# A nanobody against a GspG-domain protein, variant by variant

The starting design is a 115-residue nanobody (VHH) that the modelling cannot place reliably on its target, a type II secretion system protein GspG C-terminal domain-containing protein from *Pseudoalteromonas luteoviolacea*.

Target sequence: MITSLFGNQTDKDVSRVLKIAEALAIYHTKPSNNLADLNALKTLTELHPELLNTVPLDKWGSPFEYRYLTHSPLTFMIYSSGSIRQNNTFTFYLFREENNRFIMAKVES

Starting nanobody: QLQLVESGGGLVQAGGSMRLSCAASRNVLFYLLGWHRQAPGKQRELVAKIFVDVTHYADSVKGRFTISRDNTKNTVYLQMNSLKVEDTAVYYCAANALNDGTDYWGQGTQVTVSS

The predicted pose of the binder on its target:
């Protein structure tokens, strides 16, 4: 379950991030899967191509990146590597698990 | 209120190294943290910033400076290597709160690089 406070379905970067987050959320539902052990999105595509068949690219053509943050509450982030390199801007999509769904916050700086 | 206190500045010869510390009065895990500097007669400029473990550097310091953090000590560091005279400035620690946009600044620490 993904809830977005910034939901705009026509924003390609947000849509691609939400696709990644949904794949991570489904991966998390199986007891043997641990988000903390998943070091890269490419690993997810190799283990579970049915959830995420390729790592989506940001609008600068760079693959999105994933970081596990905390266990309680369960949090992770997805970020645009191209935004840092091409625009000198951090663009982070922070996800926190709450009531069996993830709440997203976009942070740009 | 979040308080930031810089330390570690001083006088150093060109080519030398120096490490700045910035102690926060409370947990800053989800703050955008950074170092800025202001040389006499110049505008304050970004040196480095960090969010969680993701970093970005100004072109003028890339490869020479390293920003890092220790979350157990609520402290952010700036390791400055291969120092140049043009690095002489007052260095400021900054933190930006995630949801309200508030900027917090330290009082600054002087770094002077002599030739």
């Amino acid at each position: 379950m993904i809830t977005s406070l910034f939901g705009n379905q026509t924003d390609k970067d947000v849509s691609r991030v939400l696709k990644i987050a949904e794949a991570l959320a489904i991966y998390h539902t199986k007891p043997s899967n641990n988000l903390a052990d998943l070091n890269a999105l490419k690993t997810l595509t190799e283990l579970h191509p049915e959830l995420l068949n390729t790592v989506p690219l940001d609008k600068w053509g760079s693959p999105f990146e994933y970081r596990y943050l905390t266990h309680s509450p369960l949090t992770f982030m997805i970020y645009s590597s191209g935004s840092i390199r091409q625009n000198n801007t951090f663009t982070f999509y922070l996800f926190r698990e709450e009531n069996n769904r993830f709440i997203m916050a976009k942070v740009e700086s | 209120q979040l308080q930031l206190v810089e330390s570690g500045g001083g006088l150093v010869q060109a080519g030398g190294s120096m490490r700045l510390s910035c102690a926060a009065s409370r947990n800053v895990l989800f703050y955008l943290l950074g170092w800025h500097r202001q040389a006499p007669g110049k505008q304050r400029e970004l040196v480095a910033k960090i969010f969680v473990d993701v970093t970005h550097y100004a072109d003028s310091v890339k490869g020479r400076f390293t920003i890092s953090r220790d979350n157990t000590k609520n402290t952010v560091y700036l390791q400055m290597n291969s120092l140049k005279v043009e690095d002489t400035a007052v260095y400021y620690c900054a933190a930006n709160a995630l949801n309200d946009g508030t900027d917090y600044w330290g009082q600054g620490t002087q770094v002077t690089v002599s030739s």

All structures and binding outcomes here are computed predictions, not measurements. Each candidate is made from the working design, meaning the best so far, and ranked against it. Numbering runs sequentially along each chain and follows no antibody scheme.

## Positions across the CDR loops

p.Asp53Pro/p.Leu98Ile on the target: a predicted impairment. The pair replaces a CDR2 charge with a backbone-restricting proline and moves a side-chain branch in CDR3. Neither design has a dependable pose, so contacts cannot explain the loss.

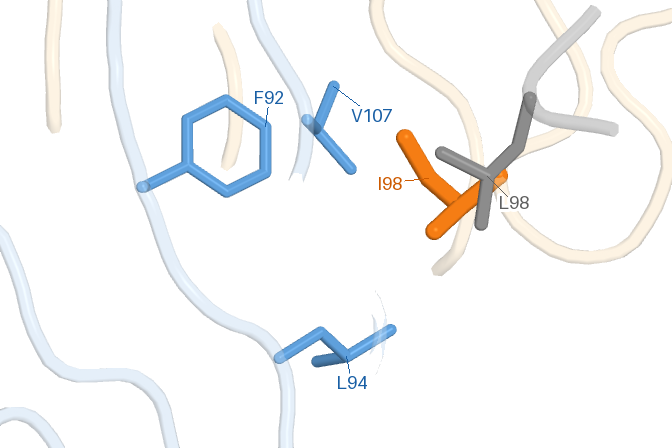
Binder mutation p.Leu98Ile, with the old side chain gray, the new one orange, and target Phe92, Leu94 and Val107 blue. Each close-up shows one of several predicted models, with close polar atoms joined by dashes; the text counts only contacts that most of the models share.

As for p.Leu32Gln in CDR1, the binder is predicted to end up binding worse. A polar amide replaces a hydrocarbon side chain of similar size. The position may prefer a nonpolar residue, though there is no settled geometry to check that against.

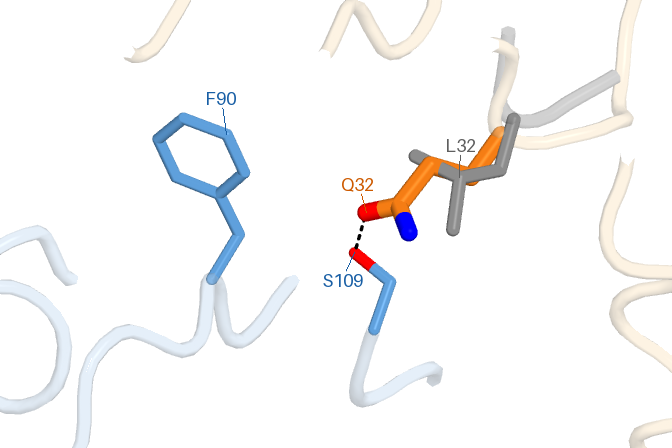
Binder mutation p.Leu32Gln with target Phe90 and Ser109.

Binding is next modelled for p.Lys49His in CDR2, which hurts it. Histidine is shorter than lysine and usually uncharged, but with both placements uncertain, the cause stays open.

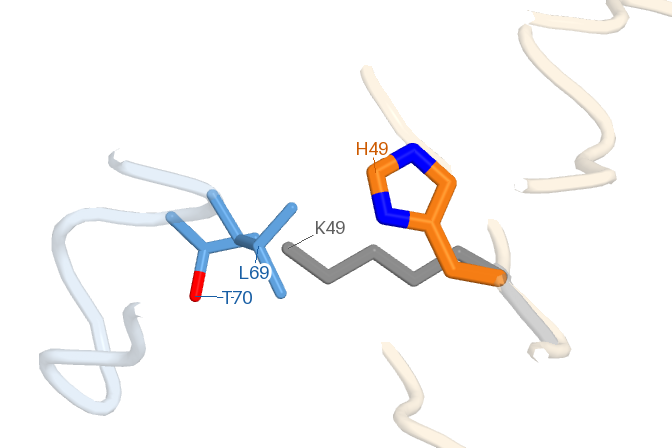
Mutation p.Lys49His with target Leu69 and Thr70, the old binder laid onto the new pose.

The computed effect of p.Leu29Glu on binding is negative. This puts an acid at a hydrophobic CDR1 position, and again there are no trustworthy contacts to interpret.

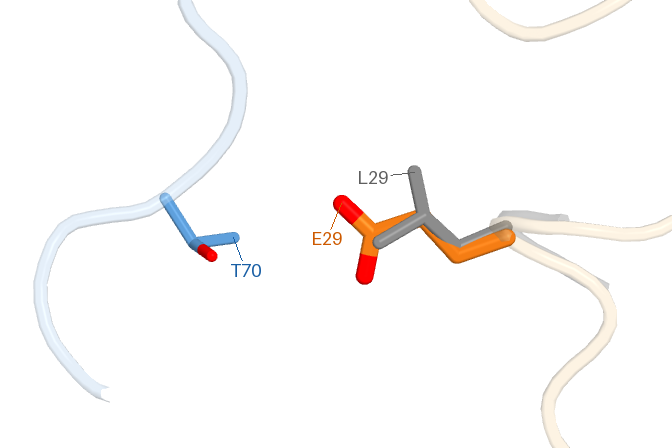
Binder mutation p.Leu29Glu with target Thr70.

Relative to the working design, p.Phe51Tyr/p.Asp53Ile makes the predicted interaction weaker. CDR2 gains a ring hydroxyl and loses a negative charge. The binder remains unplaced, and either change could be responsible.

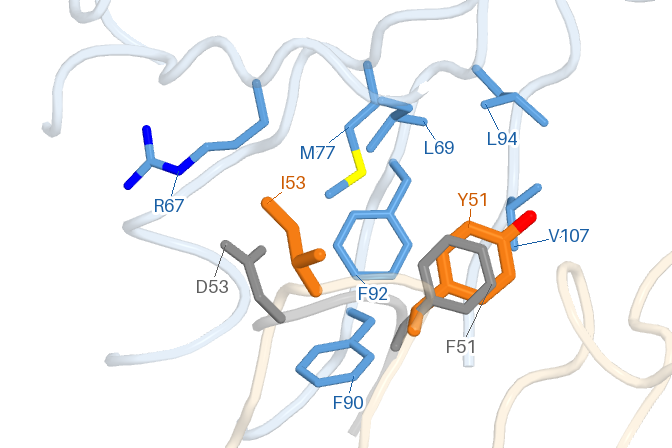
Binder mutations p.Phe51Tyr/p.Asp53Ile with target residues including Arg67, Met77, Phe90 and Phe92.

Against the working design, p.Val52Leu/p.Leu98Tyr is expected to lose on binding. Larger side chains in CDR2 and CDR3 bring no clear docking arrangement that might explain why. The starting sequence remains the working design.

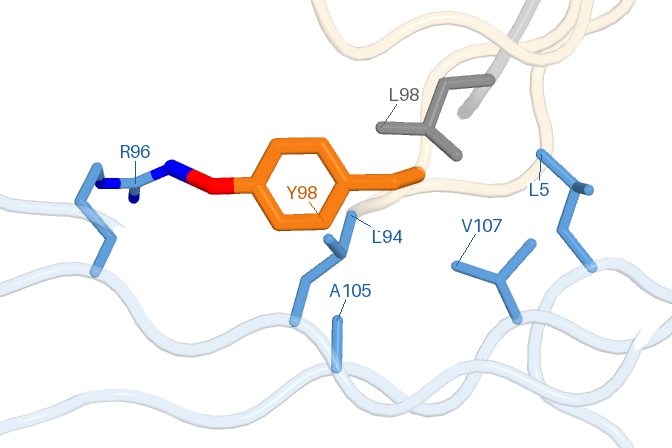
Binder mutation p.Leu98Tyr with target Leu5, Leu94, Arg96, Ala105 and Val107.

p.Leu32Ile/p.Leu33Met on the target: a large predicted improvement. The nanobody now takes a well-defined pose against the target's β-strands. Its Ile32 rests on target Phe90, a good match of branched hydrocarbon to aromatic ring, while its Met33 makes no consistent target contact.

That makes Ile32 the tempting explanation, but Met33 could support the loop from within the nanobody, and this candidate does not separate them. Both CDR1 mutations enter the working design.

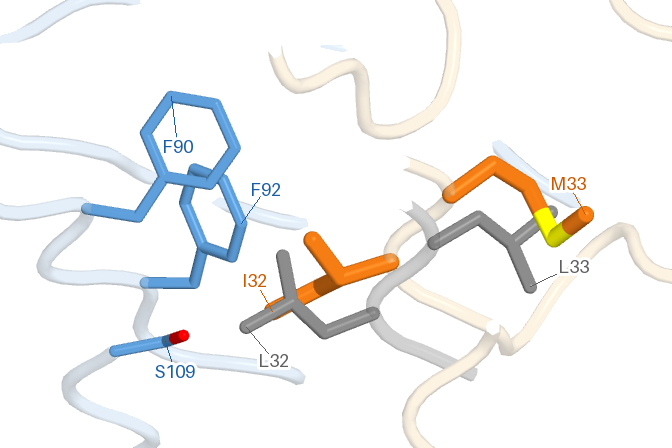
Binder mutations p.Leu32Ile/p.Leu33Met with target Phe90, Phe92 and Ser109.

## The face of the target's strands and its rim

With p.Leu29Arg/p.Phe51Trp, the binder ends up binding far worse in the prediction, and its pose becomes uncertain. In the working design, binder Leu29 only grazes target Leu69 and Thr70, whereas binder Phe51 sits among target Met77, Phe90, Phe92 and Leu94. That hydrophobic cluster suits a phenyl ring and may lack room for an indole, although the new charge at the rim could also contribute.

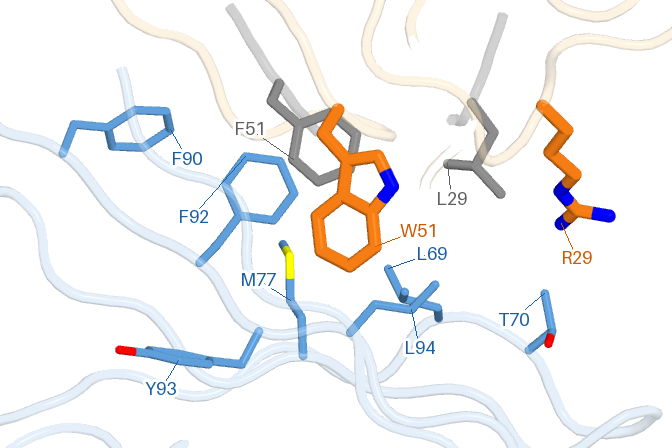
Binder mutations p.Leu29Arg/p.Phe51Trp with target residues including Leu69, Thr70, Met77, Phe90 and Phe92.

Modelled alone, p.Phe51Trp hurts binding severely. The defined pose disappears even with binder Leu29 intact, so tryptophan is enough to do the damage. The fit against target Met77, Phe90, Phe92 and Leu94 seems to depend on ring size and shape as well as hydrophobicity.

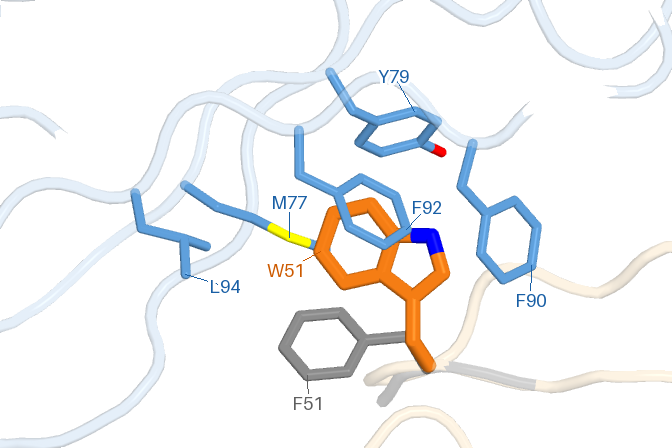
Mutation p.Phe51Trp laid onto the earlier design's pose, with target Met77, Tyr79, Phe90, Phe92 and Leu94.

The predicted effect of p.Leu29Glu/p.Asp103Leu is strongly negative, and no reliable pose remains. Binder Leu29 has only a glancing contact to lose, and Asp103 in CDR3 has no persistent one, so contacts do not explain a drop this large. Glu29 also ranks lower on the starting background, but its share of the loss here is unknown.

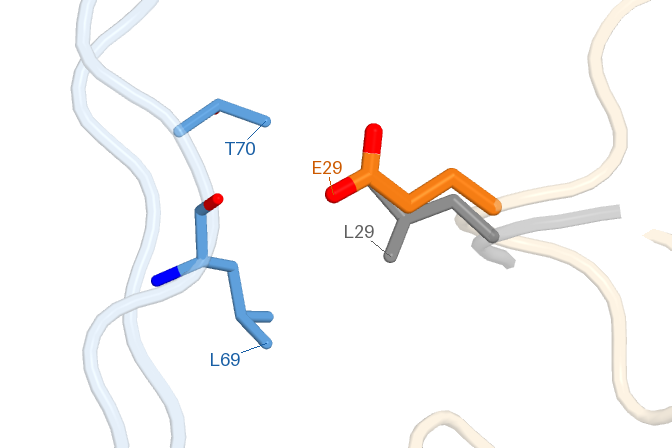
Binder mutation p.Leu29Glu with target Leu69 and Thr70.

## CDR2 along target Arg67, Tyr79 and Ile84

Compared with the working design, p.Asp53Arg/p.His56Trp makes the modelled interaction far weaker. Before the change, binder Asp53 forms a salt bridge with target Arg67, and binder His56 lies against target Ile84, Asn88 and Phe90. Afterwards the nanobody has no dependable placement. Arginine would face a like charge and tryptophan could crowd its neighbours, so both are plausible culprits.

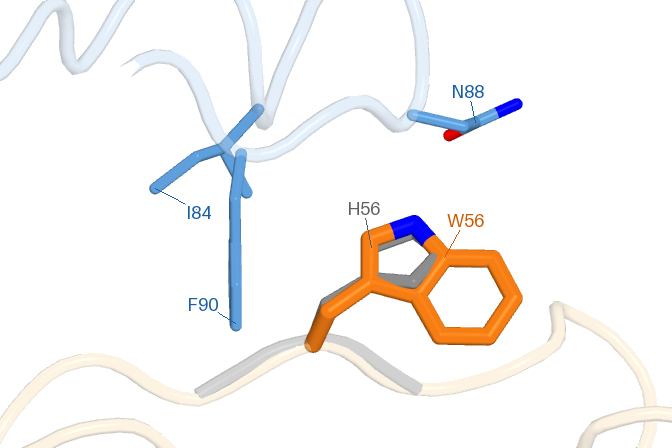
Mutation p.His56Trp laid onto the earlier design's pose, with target Ile84, Asn88 and Phe90.

Set against the working design, p.Val54Trp/p.Thr55Ser loses heavily on predicted binding. Binder Val54 nestles against the rings of target Tyr79, Phe90 and Phe92, while binder Thr55 just brushes target Ile84 and Phe90. The candidate no longer docks convincingly. Excess bulk at position 54 is a reasonable guess, but the serine is not tested separately.

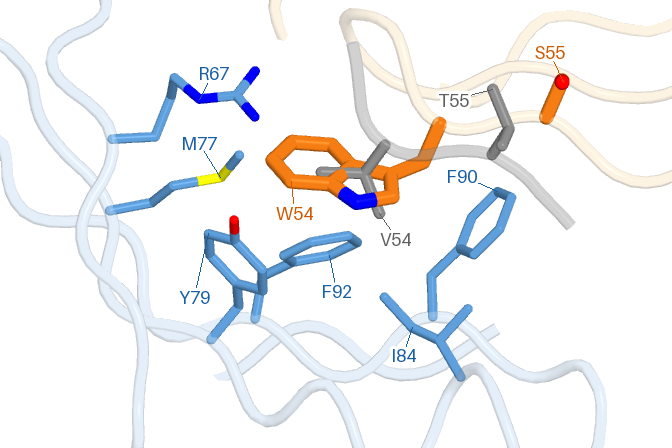
Binder mutations p.Val54Trp/p.Thr55Ser with target residues including Tyr79, Ile84, Phe90 and Phe92.

p.His56Arg on the target: an expected impairment. The pose survives, and the arginine still touches target Ile84 and Phe90, but histidine's contact with target Asn88 is gone. A compact polar ring may fit this partly polar corner better than a long charged chain. The working design keeps His56.

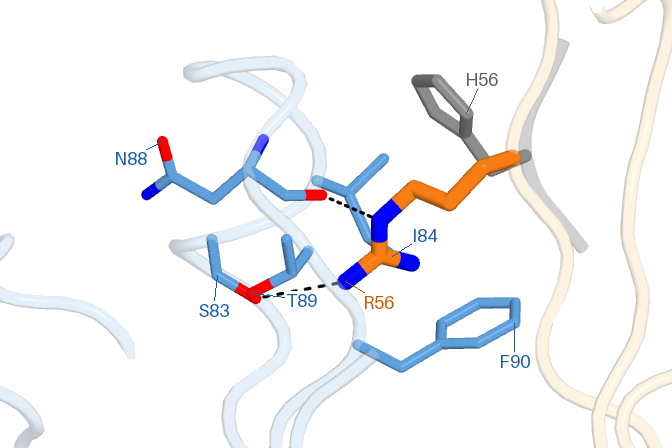
Binder mutation p.His56Arg with target Ser83, Ile84, Asn88, Thr89 and Phe90.

## Around target Phe92, Leu94 and Arg96

As for p.Val54Ile/p.Leu98Glu, the binder is predicted to end up binding better. Its Ile54 keeps valine's partners, target Tyr79, Phe90 and Phe92, with one more carbon to offer them. In CDR3, Leu98 only skims target Leu94 and Val107, whereas Glu98 forms a salt bridge with target Arg96 and leans on target Ala105.

Elsewhere, binder Phe30 picks up target Leu94 and binder Ile32 reaches target Val107 and Glu108, while binder Val52 lets go of target Met77. The gain could reflect the charge pair, snugger packing or both, and the two mutations are carried forward together.

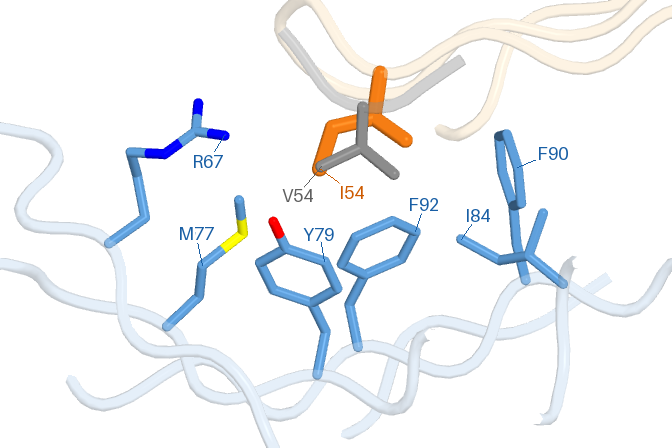
Binder mutation p.Val54Ile with target residues including Met77, Tyr79, Phe90 and Phe92.

The modelled effect of p.Phe30Tyr in CDR1 is positive. Phenylalanine touches target Leu69, Thr75 and Leu94, and tyrosine keeps only the leucines. Binder Lys49 also loses a hydrogen bond to the backbone of target Ser109, and binder Ile54 and His56 stop packing against target Phe90 and Asn88, respectively.

These losses do not explain an improvement, and no target hydrogen bond appears for the new hydroxyl. Tyr30 joins the working design on its ranking alone.

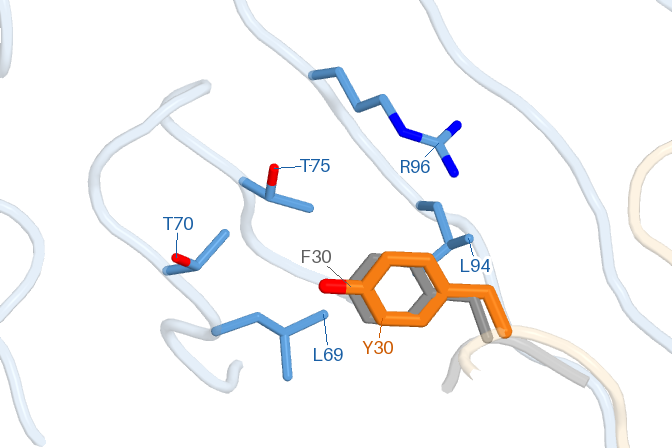
Binder mutation p.Phe30Tyr with target Leu69, Thr70, Thr75, Leu94 and Arg96.

## The target's C-terminal strand and the area around its Phe90

Binding is computed for p.Asn99Gln in CDR3, which hurts it. Binder Asn99 sits against target Ala105 and hydrogen bonds to the backbone of target Lys106 through both its own backbone and its side chain. Gln99 keeps only a faint touch on that lysine.

The amide is the same, so the extra methylene probably spoils the geometry. Binder Lys49 and His56 recover their bond to target Ser109 and packing on target Asn88, respectively, but that does not compensate, and Asn99 stays.

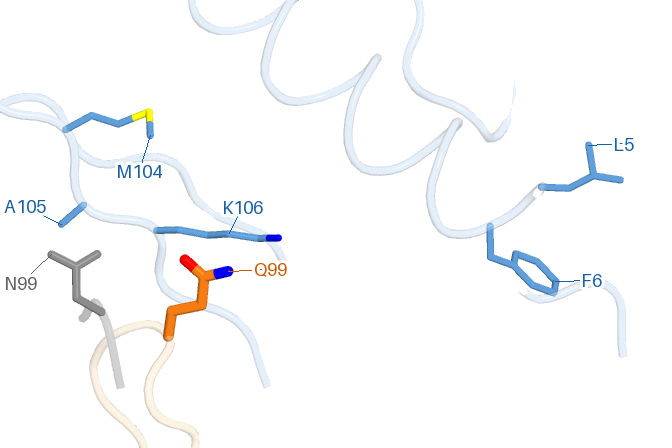
Binder mutation p.Asn99Gln with target Leu5, Phe6, Met104, Ala105 and Lys106.

Relative to the working design, p.Ile32Val makes the predicted interaction far weaker. Binder Ile32 spans target Phe90, Val107, Glu108 and Ser109, of which valine reaches only Phe90 and Ser109. Binder Asn99 also loses its packing against target Ala105, while the same Lys49 and His56 contacts return without rescuing the result.

Isoleucine's extra carbon appears to help bridge the aromatic patch and the C-terminal strand. Leucine is equally large yet appears only in poorly placed designs, so shape may matter too, though those designs also lack Met33.

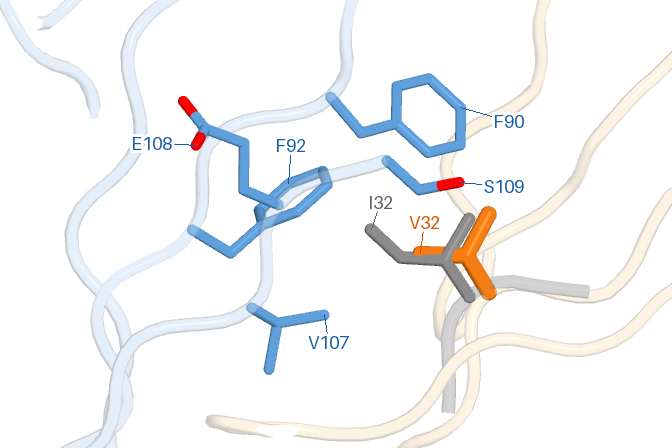
Binder mutation p.Ile32Val with target Phe90, Phe92, Val107, Glu108 and Ser109.

Against the working design, p.Lys49Leu/p.His56Leu is expected to lose by a wide margin. Binder Lys49 hydrogen bonds to the backbone of target Asn88 and lies along target Phe90. Binder His56 also hydrogen bonds to that asparagine, while touching target Ile84 and Phe90. Leucine side chains can make neither bond, which may be why the candidate has no settled pose, though the two effects cannot be separated.

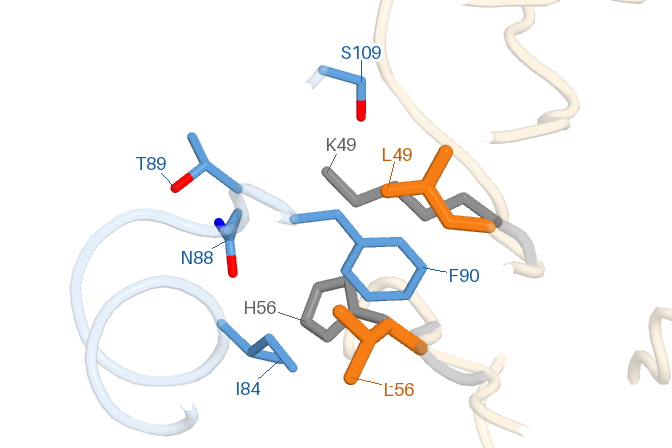
Mutations p.Lys49Leu/p.His56Leu laid onto the earlier design's pose, with target Ile84, Asn88, Thr89, Phe90 and Ser109.

## The whole interface

The top-ranked design carries p.Phe30Tyr/p.Leu32Ile/p.Leu33Met/p.Val54Ile/p.Leu98Glu. It has a confidently modelled interface and is predicted to bind far better than the start.

Its sequence: QLQLVESGGGLVQAGGSMRLSCAASRNVLYYIMGWHRQAPGKQRELVAKIFVDITHYADSVKGRFTISRDNTKNTVYLQMNSLKVEDTAVYYCAANAENDGTDYWGQGTQVTVSS

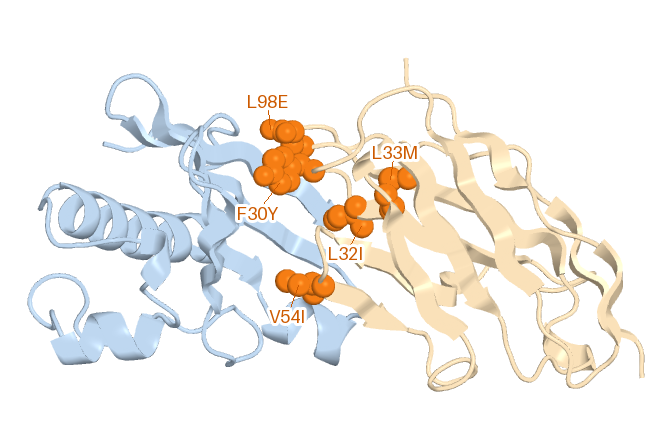
The final complex, with the target pale blue, the binder pale orange and side chains that differ from the start as orange spheres.

The predictions favor closely fitted hydrophobic side chains on the target's strands. Binder Phe51 occupies the patch formed by target Met77, Phe90, Phe92, Leu94 and Val107. Binder Ile54 ends up against target Met77, Tyr79 and Phe92, and binder Ile32, best kept with Met33, links target Phe90 to the C-terminal strand. Binder Tyr30 and Val52 cover target Leu69, with tyrosine preferred over phenylalanine at position 30.

Around that centre, they favor matched polar groups. The binder's acids Asp53 and Glu98 face target Arg67 and Arg96, its Lys49 and His56 hydrogen bond to target Asn88, and its short Asn99 amide meets the backbone of target Lys106.

The clearest things to avoid are tryptophan at binder position 51, valine or glutamine at 32, arginine at 56 and glutamine at 99. Candidates that put a charge at 29, replace Lys49 or Asp53, or place tryptophan at 54 or 56 also rank lower, though much of that evidence comes from paired mutations or uncertain poses. Even conservative swaps deserve care, since a single carbon added or removed can cost predicted binding on this surface.